Interviewer: The target is a phage ABA sandwich domain-containing protein from a viral metagenome.

Target sequence: MEGRVNQEQIDLIATKVMGWKRQHACGIEWWADESFRIISDCEATGVIIDVDDFNPYECWGSAGMVWDKLVELGYRLLAQGITEGCMATWITEDSTDSTGICGGFTEAIAQAALKIAEGGVER

Starting 68-residue minibinder: NARLARYKNKFKFIEKILKALSEEIERLEKEGGDEEELAELQERFSKLSILREEVRKVIEAEEAALAQ

Co-folded model of the target and the binder:
């Protein structure tokens, strides 16, 4: 399994923000939510996603999952386009922080998640 | 229906994982591999088998709802 561009960052987002664990068998690797909880007959819980299918830097679906998780964690989020590119802002009870300039919205969302994962400090 | 498609893809991926796990378990049993590793793989197989059945139920319920 070779690393993609940003794979280390993607792994941090998956583990620190999404709360997923990496699992493997016979050359297959996947992200899984540790809980595997069954909530109702109409919804299955638990995350099972091919490692290669999760990339919030490049994939809108992945970035959307990250965005939704950050909202669930209590962040207010703003993503905006400006002349120089895109950026994302996250707001807590005590602070407002932003990414630097990114080339696109997916990258901006991923960078916000990464900075949150690396900082670890709830504000 | 994007929700139904998502669950069908999840079901398919879980089945791929279960096939891979069963092949690894069989290999370890034949070769007399590490018993702790074998037990761990069997536990994963059991948990994923339960998840597969729950995902199947969701798919069936969604399909029944669409038939209305």

How does it sit?

Designer: Every structure and binding outcome here is computed, not measured. Two binder helices make the contact. On the first, K10 hydrogen-bonds to the target's G46 backbone, while F13, K16, I17, A20, L21 and E24 cover a largely nonpolar surface including target C26, I28, W30 and I48. On the second, L48 and L51 rest against target F36 and I48, and R44 bonds to the target's H24 backbone.

Interviewer: Which binds more strongly, K10A+L21A or the starting design?

Designer: The starting design, by prediction. The alanines remove the side chains that reach target G46 and A25, and no reliable placement emerges. Either loss could matter.

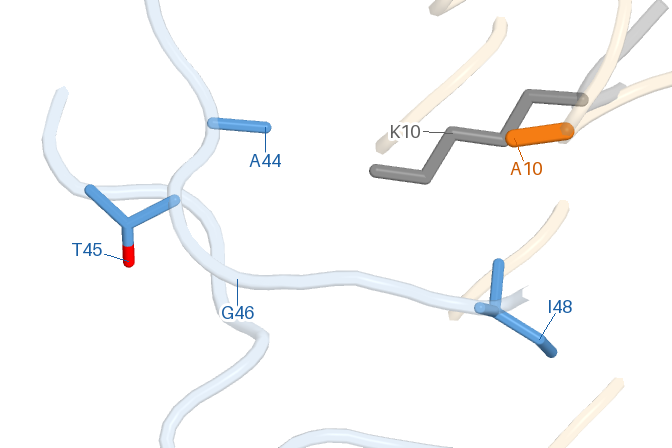
K10A beside target A44, T45, G46 and I48, with the old side chain gray, the new one orange and target residues blue. In every panel, a dashed line is a polar contact in that particular model; the discussion ignores those that don't recur across predictions.

Interviewer: Might L48F bind more poorly?

Designer: No, it should bind better, and it becomes the current lead. The leucine touches target F36 and I48, whereas phenylalanine meets W30 and F36. A ring plausibly fits well between those aromatics.

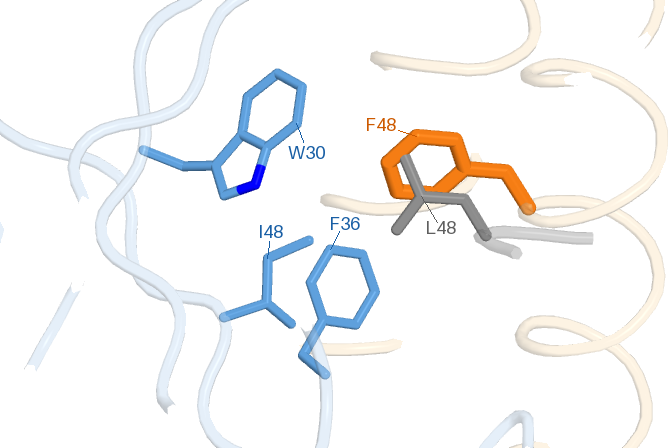
L48F with target W30, F36 and I48.

Interviewer: K10Q: good idea or bad?

Designer: Bad here, as predicted binding drops. In the current lead, lysine bonds to the backbone of target A44 and G46. Glutamine only leans on target F36 and I48, and several second-helix contacts disappear too.

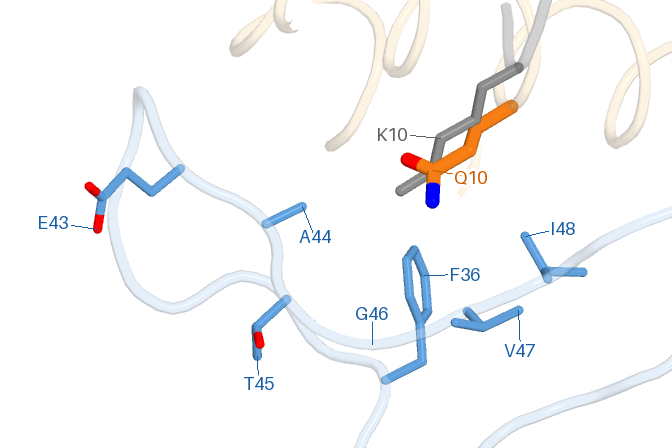
K10Q with target F36, A44, G46 and I48.

Interviewer: What does F13H+L51I do to the complex?

Designer: It weakens it greatly in the prediction, leaving the binding position uncertain. Histidine brings polarity to a site facing target I28, W30 and I48, and isoleucine changes the shape against target F36. Their effects can't be separated.

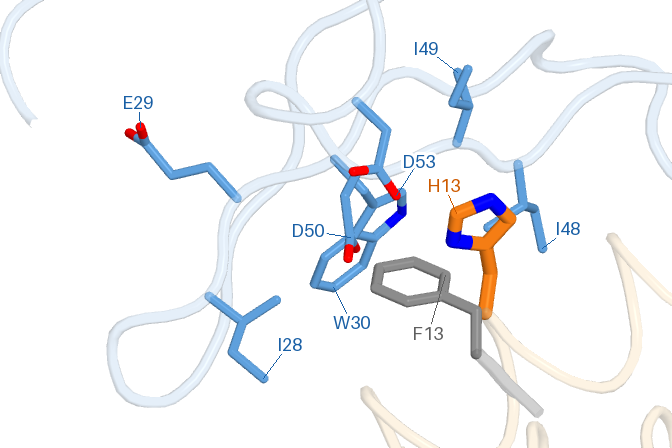
F13H with target I28, W30, I48 and D50.

Interviewer: True or false: K16G strengthens binding.

Designer: False. Predicted binding is far weaker, with no dependable docking. Glycine gives up the side chain lying on target I28 and may also loosen the helix.

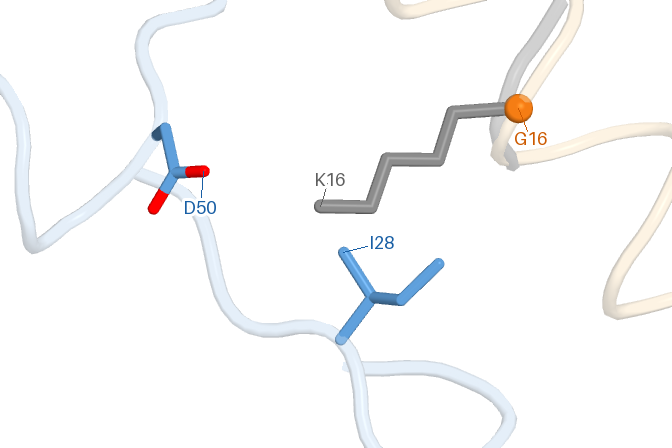
K16G, overlaid on the earlier design's pose, with target I28 and D50.

Interviewer: Does E24D+E54D improve on the current lead?

Designer: No, computed binding declines and the placement is unclear. Binder E24 touches target C26, while E54 only grazes target A44. Aspartate keeps the charge, so shorter reach or poorer helix formation may be responsible.

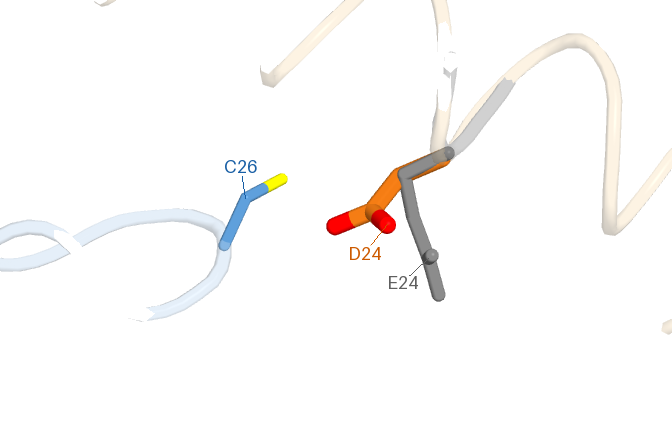
E24D, overlaid on the earlier design's pose, with target C26.

Interviewer: How does K47F+L51K rank against the current lead?

Designer: It appears stronger and takes over. At binder position 47, lysine touches target I39, whereas phenylalanine spreads across F36, R37, I38 and I39. The new K51 keeps leucine's contact with target F36 and adds bonds to the S35 and I38 backbone. Lysine offers both a greasy stem and a hydrogen-bonding tip, though either mutation could supply the gain.

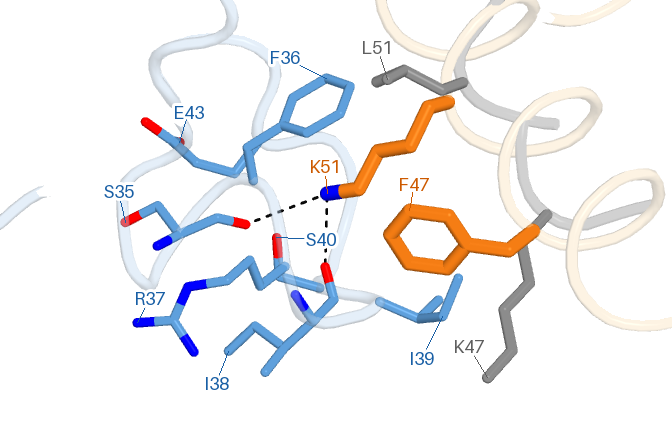
K47F and L51K with target S35, F36, R37, I38 and I39.

Interviewer: Would you expect K10F+K51L to bind more poorly?

Designer: Yes, much poorer binding is expected, with no trustworthy arrangement. Neither replacement can hydrogen-bond through its side chain, which probably costs the links to target G46, S35 and I38.

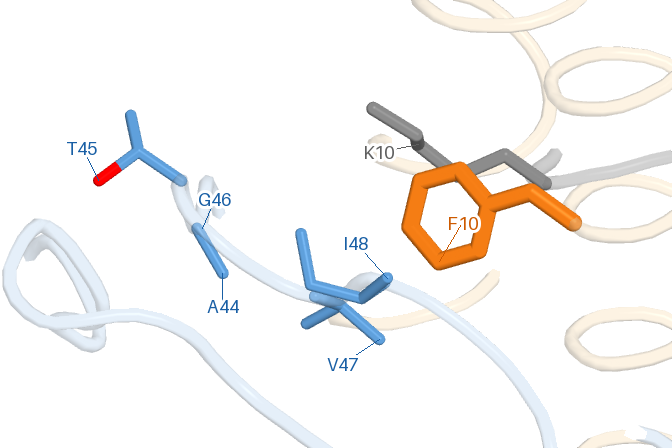
K10F with target T45, G46, V47 and I48.

Interviewer: Is K10R+R44M a good idea?

Designer: No, modelled affinity falls. Arginine keeps the bond to target G46 and adds one to T45. Methionine trades the target H24 bond for contact with A25 and I38. More backbone bonds appear elsewhere, so the contacts don't explain the decline.

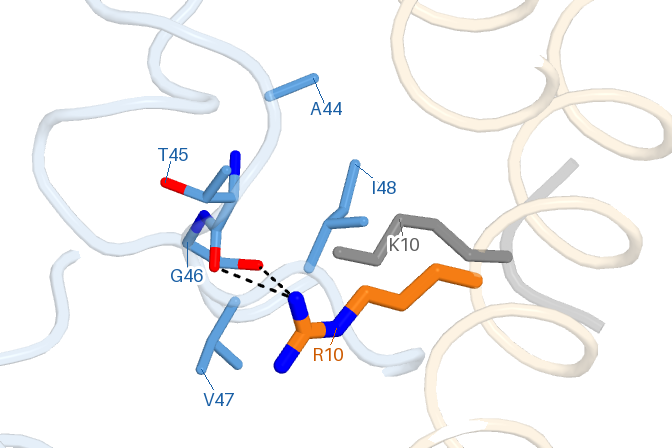
K10R with target T45, G46 and I48.

Interviewer: What does K10Q+I17W do to binding strength?

Designer: It lowers it sharply in the prediction, and no clear pose remains. Binder I17 nestles against target I28 and W30, where tryptophan may be too bulky. But the lysine that bonds to target G46 is gone as well.

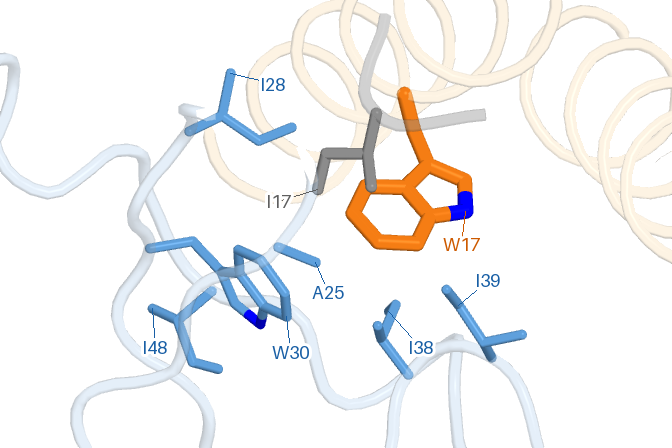
I17W with target I28, W30 and I48.

Interviewer: True or false: K16F strengthens binding.

Designer: False. Computed binding is much weaker, without a convincing placement. A ring could in principle replace lysine against target I28, so nonpolar contact seems insufficient. With target D50 nearby, positive charge may matter.

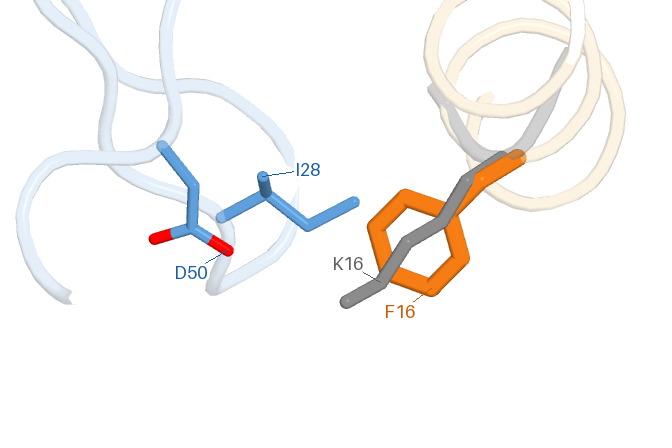
K16F, overlaid on the earlier design's pose, with target I28 and D50.

Interviewer: Does K10Q+F13L bind better than the current lead?

Designer: Yes, predicted binding improves, and both mutations carry forward. Binder position 10 switches its backbone bond from target G46 to I48. Leucine at 13 gives up target I28 and W30, keeps I48 and D50, and adds I49. K10Q alone hurts an earlier lead, so its effect may depend on its surroundings, or leucine may outweigh it.

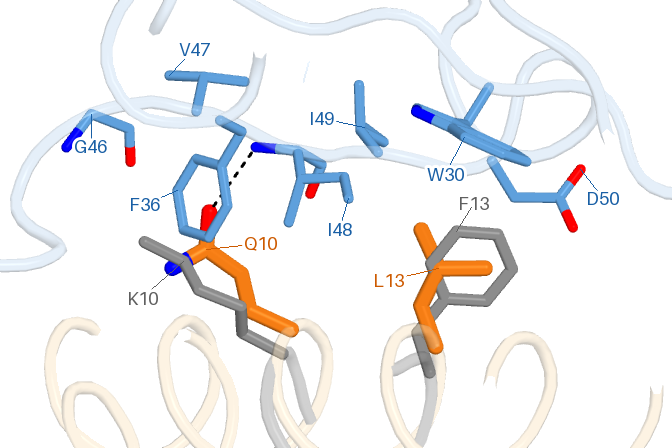
K10Q and F13L with target W30, G46, I48, I49 and D50.

Interviewer: Which is stronger, L13N or the current lead?

Designer: The current lead, by a wide predicted margin, and the variant finds no reliable position. Asparagine is near leucine's size but polar, which suggests that the surface at target I48 and I49 needs a hydrophobic partner.

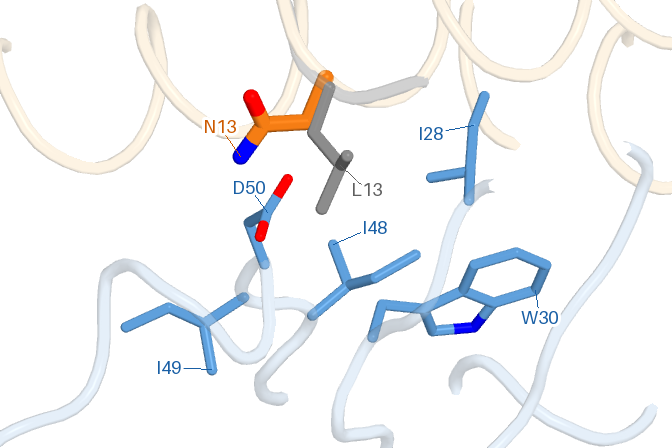
L13N, overlaid on the earlier design's pose, with target I48, I49 and D50.

Interviewer: Might Q10Y+F47Y bind more poorly?

Designer: Yes, far poorer binding is expected. Binder Y10 lies against target F36, V47 and I48 but lacks glutamine's backbone bond. Binder Y47 loses target I38 while bonding to the F36 and R37 backbone. These exchanges don't readily explain so large a drop.

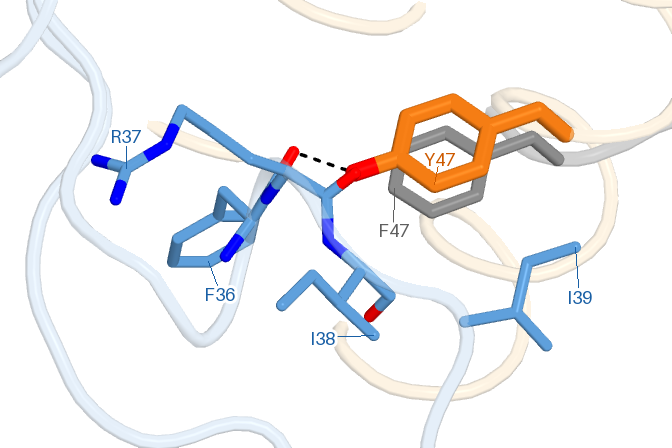
F47Y with target F36, R37, I38 and I39.

Interviewer: K16R+R44D: good idea or bad?

Designer: Good, as predicted affinity rises, making this the current lead. By now binder K16 touches target I28 and forms a salt bridge with D50, and arginine keeps only the bridge. Binder D44 loses the target H24 bond and has no lasting contact. Elsewhere, binder K51 gains a bond to the target's F36 backbone, while Q10 loses its bond to target I48. Neither mutation can be credited alone.

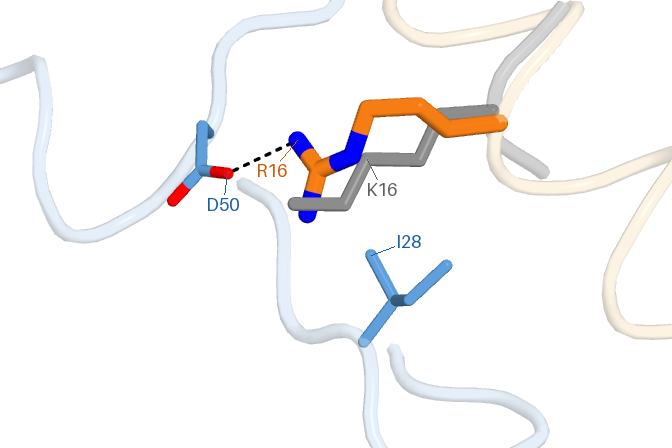
K16R with target I28 and D50.

Interviewer: What does I17F+I50S do to the complex?

Designer: It weakens it severely in the prediction, with no credible docking. Phenylalanine may crowd target I28 and W30, while serine removes the binder's hydrophobic I50 contact with target I39. Either could be responsible.

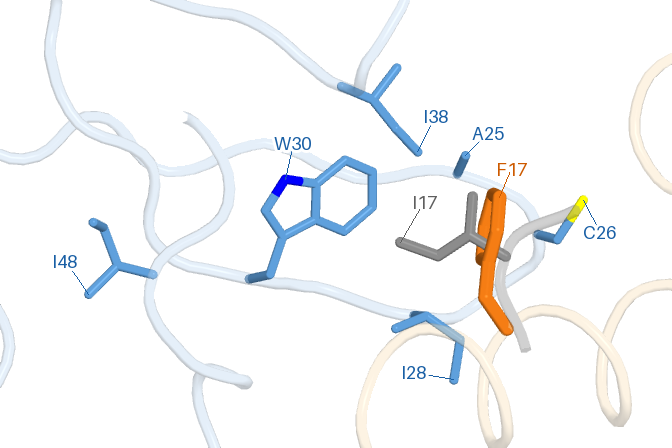
I17F with target C26, I28 and W30.

Interviewer: Which design comes out best overall?

Designer: The one carrying K10Q+F13L+K16R+R44D+K47F+L48F+L51K. It is predicted to bind far better than the start, with a confidently modelled interface.

Final sequence: NARLARYKNQFKLIERILKALSEEIERLEKEGGDEEELAELQEDFSFFSIKREEVRKVIEAEEAALAQ

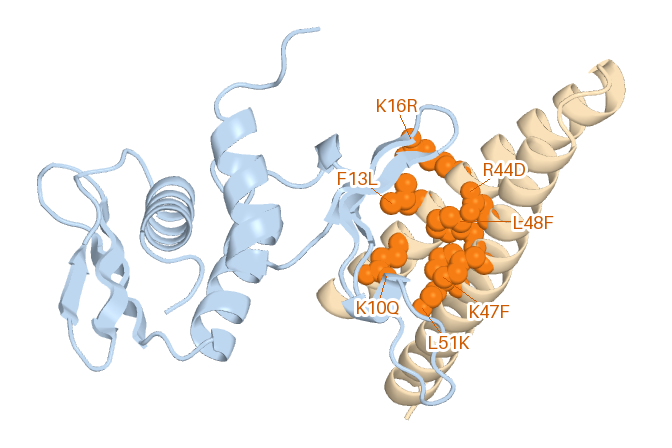
The final complex, with the target pale blue, the binder pale orange and side chains that differ from the start as orange spheres.

Interviewer: What does this target want from a binder?

Designer: The predictions favor a hydrophobic core with well-placed positive charges. On the binder's first helix, that means L13 against target I48 and I49, I14 against F36 and I48, and I17 against I28 and W30. Position 16 suits lysine or arginine facing target D50. Position 10 depends on context, with lysine or glutamine appearing in the leads.

On the second helix, they favor F48 against target W30 and F36, and F47 along target F36 to I39, together with K51 bonding to that stretch's backbone. Binder I50 covers target I39, and the bond from binder R44 appears dispensable.

The clearest things to avoid are asparagine at binder position 13 and glycine or phenylalanine at 16. Rings at 10 or 17, tyrosine at 47 and shortened acids at 24 and 54 also look unfavorable, although that evidence comes only from paired mutations.